# Designing a minibinder for cleavage stimulation factor subunit 3

The target is isoform 2 of cleavage stimulation factor subunit 3, a vertebrate protein whose full-length form helps process the 3′ ends of messenger RNAs. The site is a mostly helical surface where aromatic and aliphatic side chains lie among charged ones.

Target sequence: MSGDGATEQAAEYVPEKVKKAEKKLEENPYDLDAWSILIREAQNQPIDKARKTYERLVAQFPSSGRFWKLYIEAEVTILFYFFLYQYCSIHCSDRKQVRNIAN

The binder has 91 residues and presents two helices joined by a loop.

Starting binder sequence: GDDDDDDDEEELEELRRILSILKSMERELREKIAILRKMEKRLESIPPSEPDNPEEFRIILSELRALAKLLESMLRVVEKLIEAVEKALKQ

A model of the two together, with the target as the first chain:
């Protein structure tokens, strides 16, 4: 059986579009088409991994409200879903004392 | 109360589960509040004349401040719930 590196390949896979975009940014750091590719990829990742891309984005365009808003939204969106889930879980408890606390 | 009541043991176990959830929520809120407050300071350090669209920039900063305050309010509620659950577990 060949177990040759499927795990490492999945961890290191970088789409060809991202590689081309990174090369374009080396030549022109303001290339918005290249940045849009990186942003779309970042939106498909957990924020812990994507934060580096958003930090690069706002470092390059520190006065862009739109790019700051993308970053802020990425940081908080999953937090609100997490909290909604936990709040409903606590409120659905069928114990008297737990219900008193949840009020 | 009755010492025979199995509901008391189940309630204590449920309270411990809820305490664990609340402490996880507290930790997540503190982390995000720190991140958002750092962002706020970074945005405040940008001179008002630098943005091409200063009104949009002010709106984003205002929204960030409101979001940080919302998370801080949620943290205070979670802290009070933790205190209430810890008190109930000491009974």
């Amino acid at each position: 059986m060949s177990g040759d590196g499927a795990t490492e390949q999945a961890a290191e896979y970088v789409p060809e579009k991202v590689k081309k975009a990174e090369k374009k940014l080396e030549e022109n750091p303001y290339d918005l088409d290249a940045w849009s590719i990186l942003i779309r990829e970042a939106q498909n990742q957990p924020i812990d991994k994507a934060r580096k891309t958003y930090e690069r984005l706002v470092a390059q365009f520190p006065s862009s409200g739109r790019f700051w808003k993308l970053y802020i939204e990425a940081e908080v969106t999953i937090l609100f879903y997490f909290f909604l889930y936990q709040y409903c879980s606590i409120h659905c408890s069928d114990r008297k004392q737990v219900r008193n606390i949840a009020n | 109360g009755d010492d025979d009541d199995d509901d008391d043991e189940e309630e204590l176990e449920e309270l411990r589960r809820i305490l664990s959830i609340l402490k996880s929520m507290e930790r997540e809120l503190r982390e995000k509040i720190a991140i958002l407050r750092k962002m706020e300071k970074r945005l405040e350090s940008i001179p008002p004349s630098e943005p091409d669209n200063p009104e949009e920039f002010r709106i984003i900063l205002s929204e960030l401040r409101a979001l940080a305050k919302l998370l801080e309010s949620m943290l205070r509620v979670v802290e009070k719930l933790i205190e209430a659950v810890e008190k109930a577990l000491k009974q």

All structures and binding effects here, however believable, are computed and have not been measured. Each candidate adds a mutation to the template, meaning the best design so far, which is initially the starting binder.

## 1. Candidate E11R

How does the E11R variant bind the target compared with the template?

Result: It is predicted to bind about as well. In the binder's first helix, E11 packs against the target's R95 and Q97. Arginine only grazes Q97, and binder I18 loses contact with target V98. Even a charge reversal seems tolerable here, but the template stays unchanged.

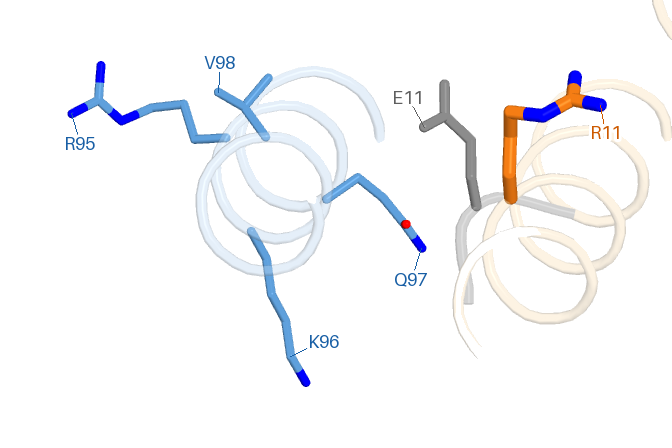
E11R beside target R95, Q97 and V98, with the old side chain gray, the new one orange and target residues blue. In every panel, a dashed line is a polar contact in that particular model; a bond that most other predictions lack is treated as absent in the text.

## 2. Candidate E50Q

Does E50Q hurt or help binding?

Result: Neither, by prediction. E50, in the binder's loop, just brushes the target's S63, whereas glutamine forms a hydrogen bond to it. That bond may merely replace one with water, and the mutation is not kept.

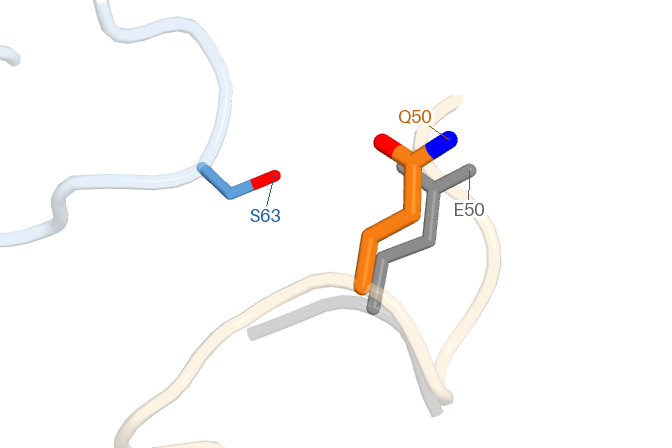
E50Q next to target S63.

## 3. Candidate M39V

How does M39V fare against the template?

Result: It fares worse in the model and is dropped. M39, in the first helix, packs against target W68 and Y71. Valine keeps both and adds I72, while the binder's I46 gains contact with target W68 and its D52 hydrogen-bonds to target S63.

These gains do not explain the decline. Perhaps short, branched valine fits the aromatic surface less snugly than flexible methionine, or supports the helix less well.

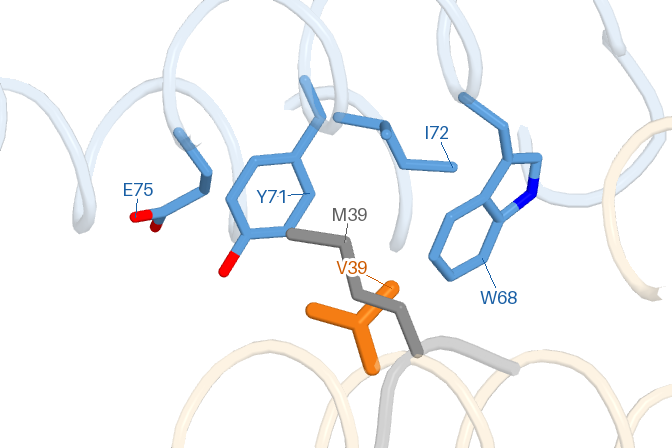
M39V among target W68, Y71, I72 and E75.

## 4. Candidate E10A

How does the E10A variant bind relative to the template?

Result: Its computed binding is essentially the same. E10, early in the first helix, forms a salt bridge with target R95, while alanine makes no lasting contact. The bridge appears dispensable, as exposed charge pairs often are. The template retains E10.

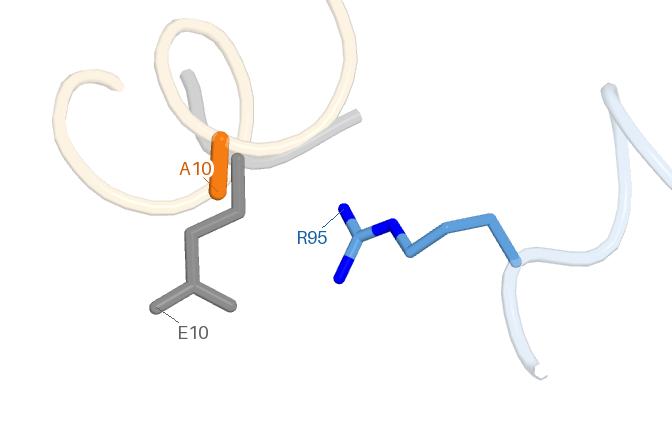
E10A near target R95.

## 5. Candidate V85L

Is V85L a help or a hindrance to binding?

Result: It is predicted to hurt. V85, late in the second helix, packs against target I101. Leucine fails to hold that contact, and binder I18 separates from target V98. Both side chains are hydrophobic, so the difference may lie in shape, with compact valine fitting better. V85 stays.

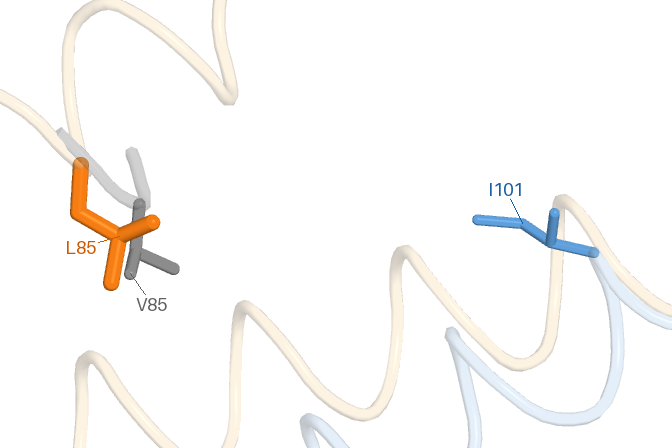
V85L near target I101.

## 6. Candidate E28P

How does E28P fare against the template?

Result: It fares about equally in the model. E28, in the first helix, lightly touches target L79, F82 and F83, whereas proline packs against F82. Binder M39 trades target W68 for E75, and binder I18 loses target V98.

Proline usually strains a helix, so the new packing may be offsetting a cost. The mutation is not adopted.

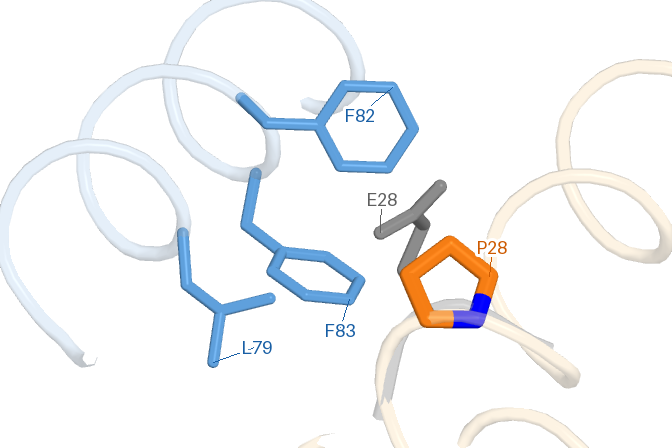
E28P facing target L79, F82 and F83.

## 7. Candidate L15K

Compared with the template, how tightly does the L15K variant bind?

Result: Predicted binding is about level. L15, in the first helix, rests on target V98. Lysine finds no stable partner, and binder I18 also leaves V98. This hydrophobic patch apparently contributes little, and the template stands.

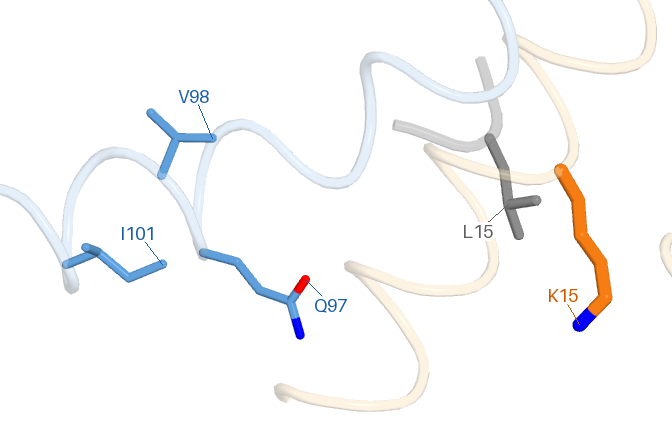
L15K near target Q97, V98 and I101.

## 8. Candidate E11N

Does E11N help or hurt binding?

Result: It hurts, according to the prediction, and is set aside. Asparagine keeps this first-helix position's packing on target Q97 but loses R95. Arginine gave up R95 too without penalty, so that loss is an insufficient explanation. One possibility is that glutamate and arginine both favor helices, while asparagine does not.

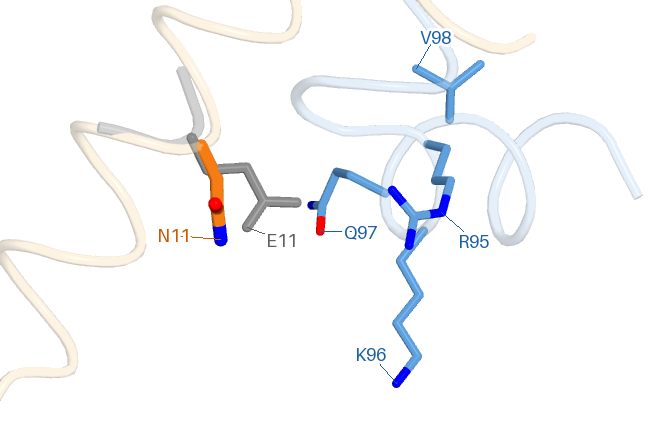
E11N beside target R95, Q97 and V98.

## 9. Candidate E10I

Briefly, how does E10I fare against the template?

Result: It is expected to fare about the same. Like alanine, isoleucine removes the first helix's salt bridge to target R95 and makes no steady contact of its own. This strengthens the inference that the bridge matters little. The template is unchanged.

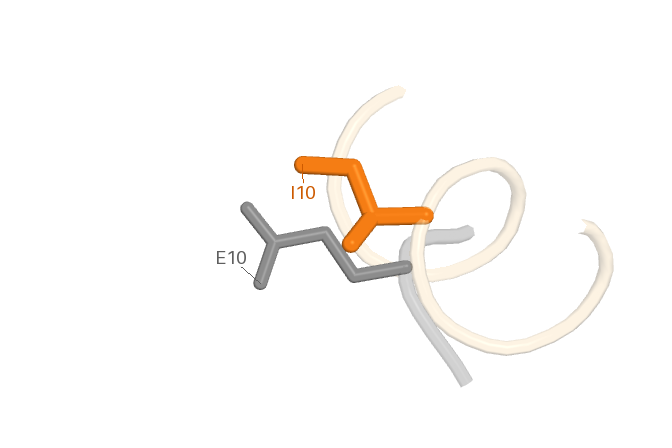
E10I with the old binder overlaid on the new pose, and no target residue near enough to draw.

## 10. Candidate L67F

How does the L67F variant bind compared with the template?

Result: It is predicted to bind more weakly. L67, in the second helix, packs against target V76 and F80, but phenylalanine retains only V76. Elsewhere, binder E14, L15 and M39 gain contacts with target S93, Q97 and E75, respectively. The rigid ring may fit this hydrophobic surface less well than leucine, which stays.

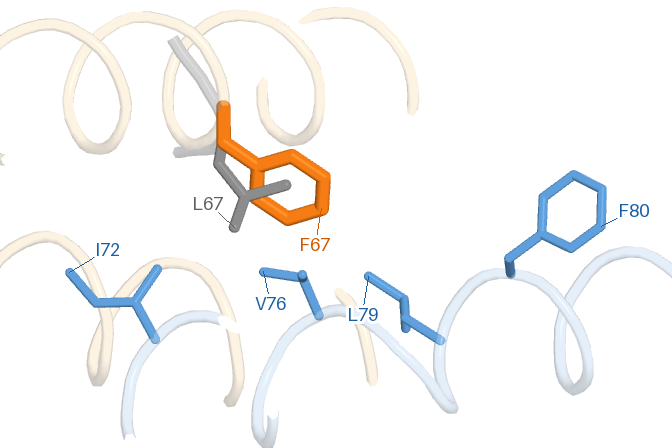
L67F among target I72, V76, L79 and F80.

## 11. Candidate K32Y

Does K32Y hurt or help binding?

Result: It hurts greatly in the prediction. K32, in the first helix, forms a salt bridge with target E75, hydrogen-bonds to its backbone, and packs against E75 and L79, though it lies near the like-charged target R51. Tyrosine keeps the packing and offers a hydrogen bond to E75, but cannot form the salt bridge.

The binder shifts, and its I18, L36 and I60 lose their respective contacts with target V98, V76 and K69. Lysine's charge and slim shape probably help set the pose, so K32 remains.

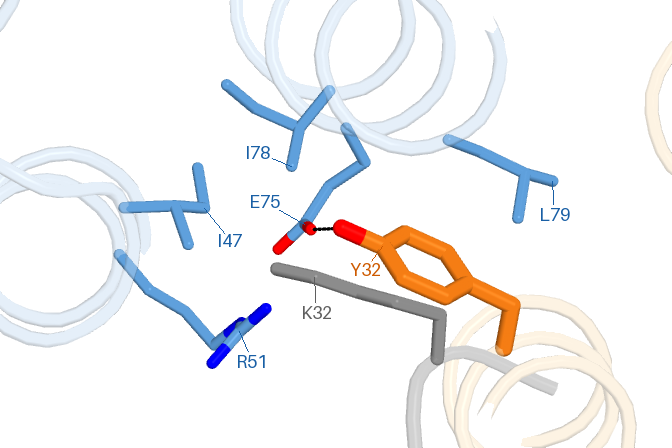
K32Y with target R51, E75 and L79.

## 12. Candidate E50T

How does E50T fare relative to the template?

Result: It fares about equally by computation. Threonine, like glutamate, only skims target S63 from the binder's loop. Together with E50Q, this suggests that neither charge nor length matters much here. The mutation is not carried forward.

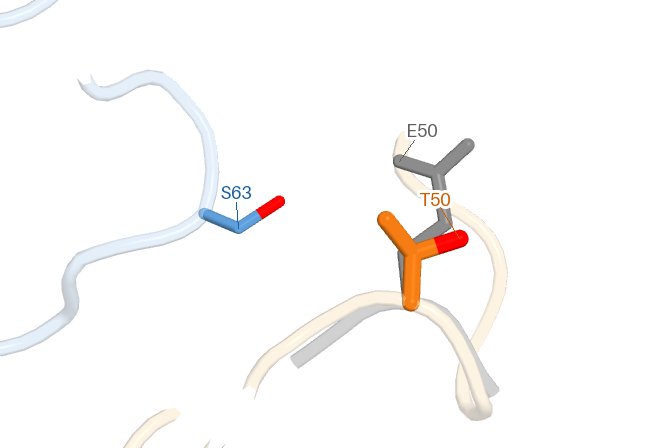
E50T next to target S63.

## 13. Candidate E56Q

How well does the E56Q variant bind compared with the template?

Result: It is expected to bind just as the template does. At the start of the second helix, glutamate and glutamine both pack against target G65. Their similar shapes seem to count for more than their difference in charge, and E56 stays.

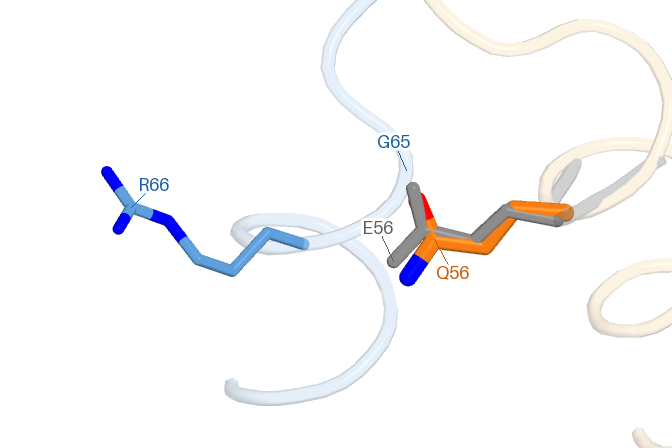
E56Q beside target G65 and R66.

## 14. Candidate L36F

Does L36F hurt or help binding?

Result: It is predicted to help, and L36F becomes the template. L36, in the first helix, packs against target V76, whereas phenylalanine packs against target E75. Binder M39 also gains target I72. Meanwhile, binder I18 loses target V98, and binder K32 gives up its packing and backbone hydrogen bond with E75 while keeping the salt bridge.

The contacts are mixed, but the broader ring may fill the space against the target helix more completely.

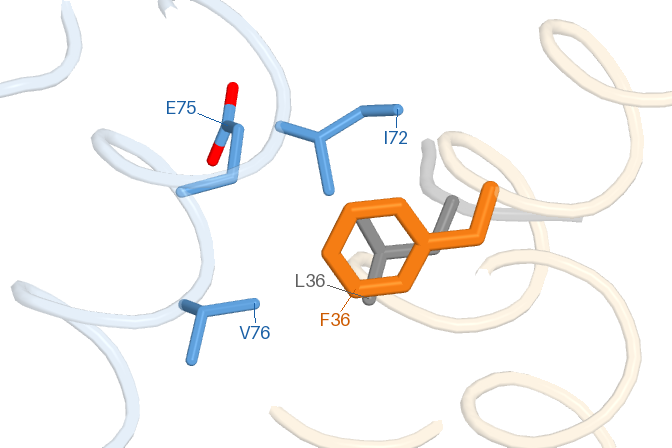
L36F facing target I72, E75 and V76.

## 15. Candidate L43M

In short, how does L43M fare against the template carrying L36F?

Result: It fares better in the model, making L36F/L43M the template. Near the end of the first helix, both leucine and methionine pack against target W68. Binder F36 now also reaches target I72 and V76, and binder I46 gains target S63, while binder E56 leaves target G65.

Methionine's flexible, sulfur-containing chain often sits well on aromatic rings. Here it may also let its neighbors settle closer to the target.

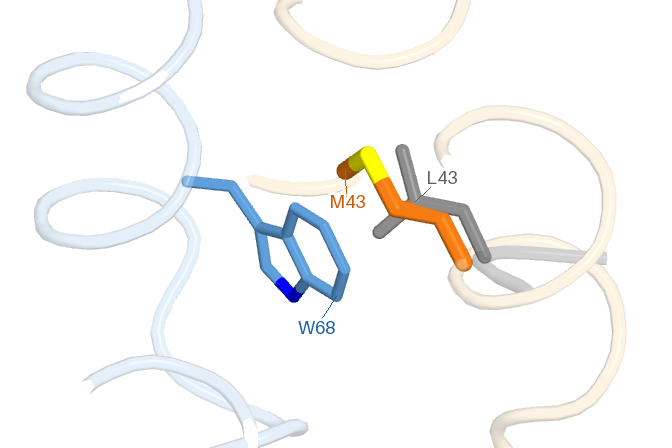
L43M against target W68.

## 16. Candidate I46V

How does the I46V variant bind compared with the L36F/L43M template?

Result: Its predicted binding is much the same. In the binder's loop, isoleucine and valine both pack against target P62 and S63. Isoleucine's extra carbon seems unnecessary, but with no gain the template keeps I46.

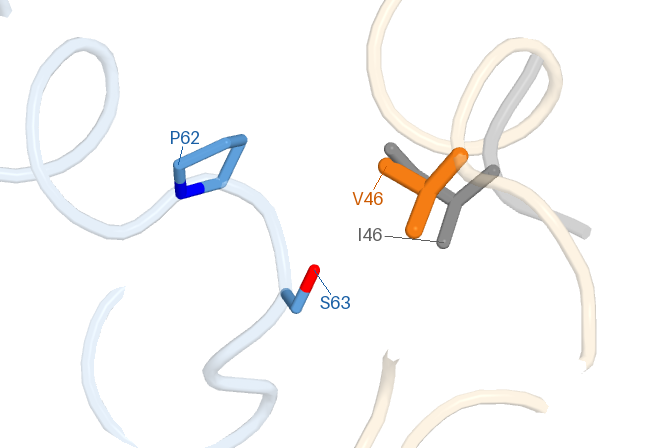
I46V beside target P62 and S63.

## The best design and what the target favors

The best design is L36F/L43M. It is predicted to bind better than the starting binder, and its interface is modelled with confidence.

Final binder sequence: GDDDDDDDEEELEELRRILSILKSMERELREKIAIFRKMEKRMESIPPSEPDNPEEFRIILSELRALAKLLESMLRVVEKLIEAVEKALKQ

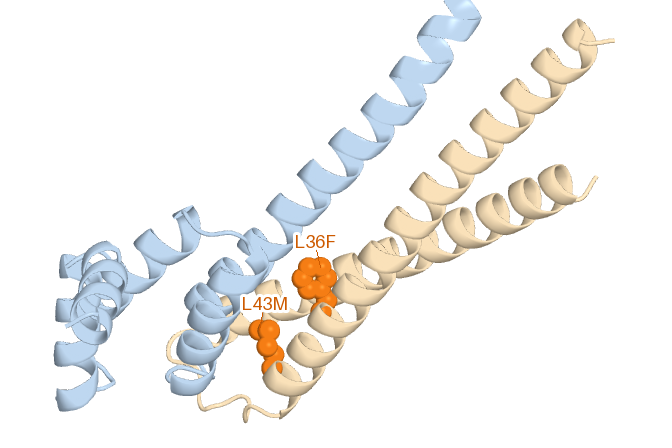
The whole final complex, with the target pale blue, the binder pale orange and the mutated side chains as orange spheres.

The predictions favor close hydrophobic packing along the target from W68 to F83. On the binder, that means phenylalanine at 36 against target I72, E75 and V76, methionines at 39 and 43 against target W68, and leucine at 67 against target V76. Binder I21, M25, L29, F57, I60, L64, L71 and M74 extend this surface, although none is tested by mutation.

Among charged positions, the predictions favor binder K32, paired with target E75. Binder R42 also forms a salt bridge, with target E55, but its value is untested. Binder positions 10, 15, 28, 46, 50 and 56 tolerate the substitutions tried without benefiting from them.

The choices to avoid, by these predictions, are tyrosine at binder position 32 above all, along with valine at 39, phenylalanine at 67, leucine at 85 and asparagine at 11. Added bulk is favored at 36 and disfavored at 67 and 85, so each side chain needs a shape suited to its own patch of the target.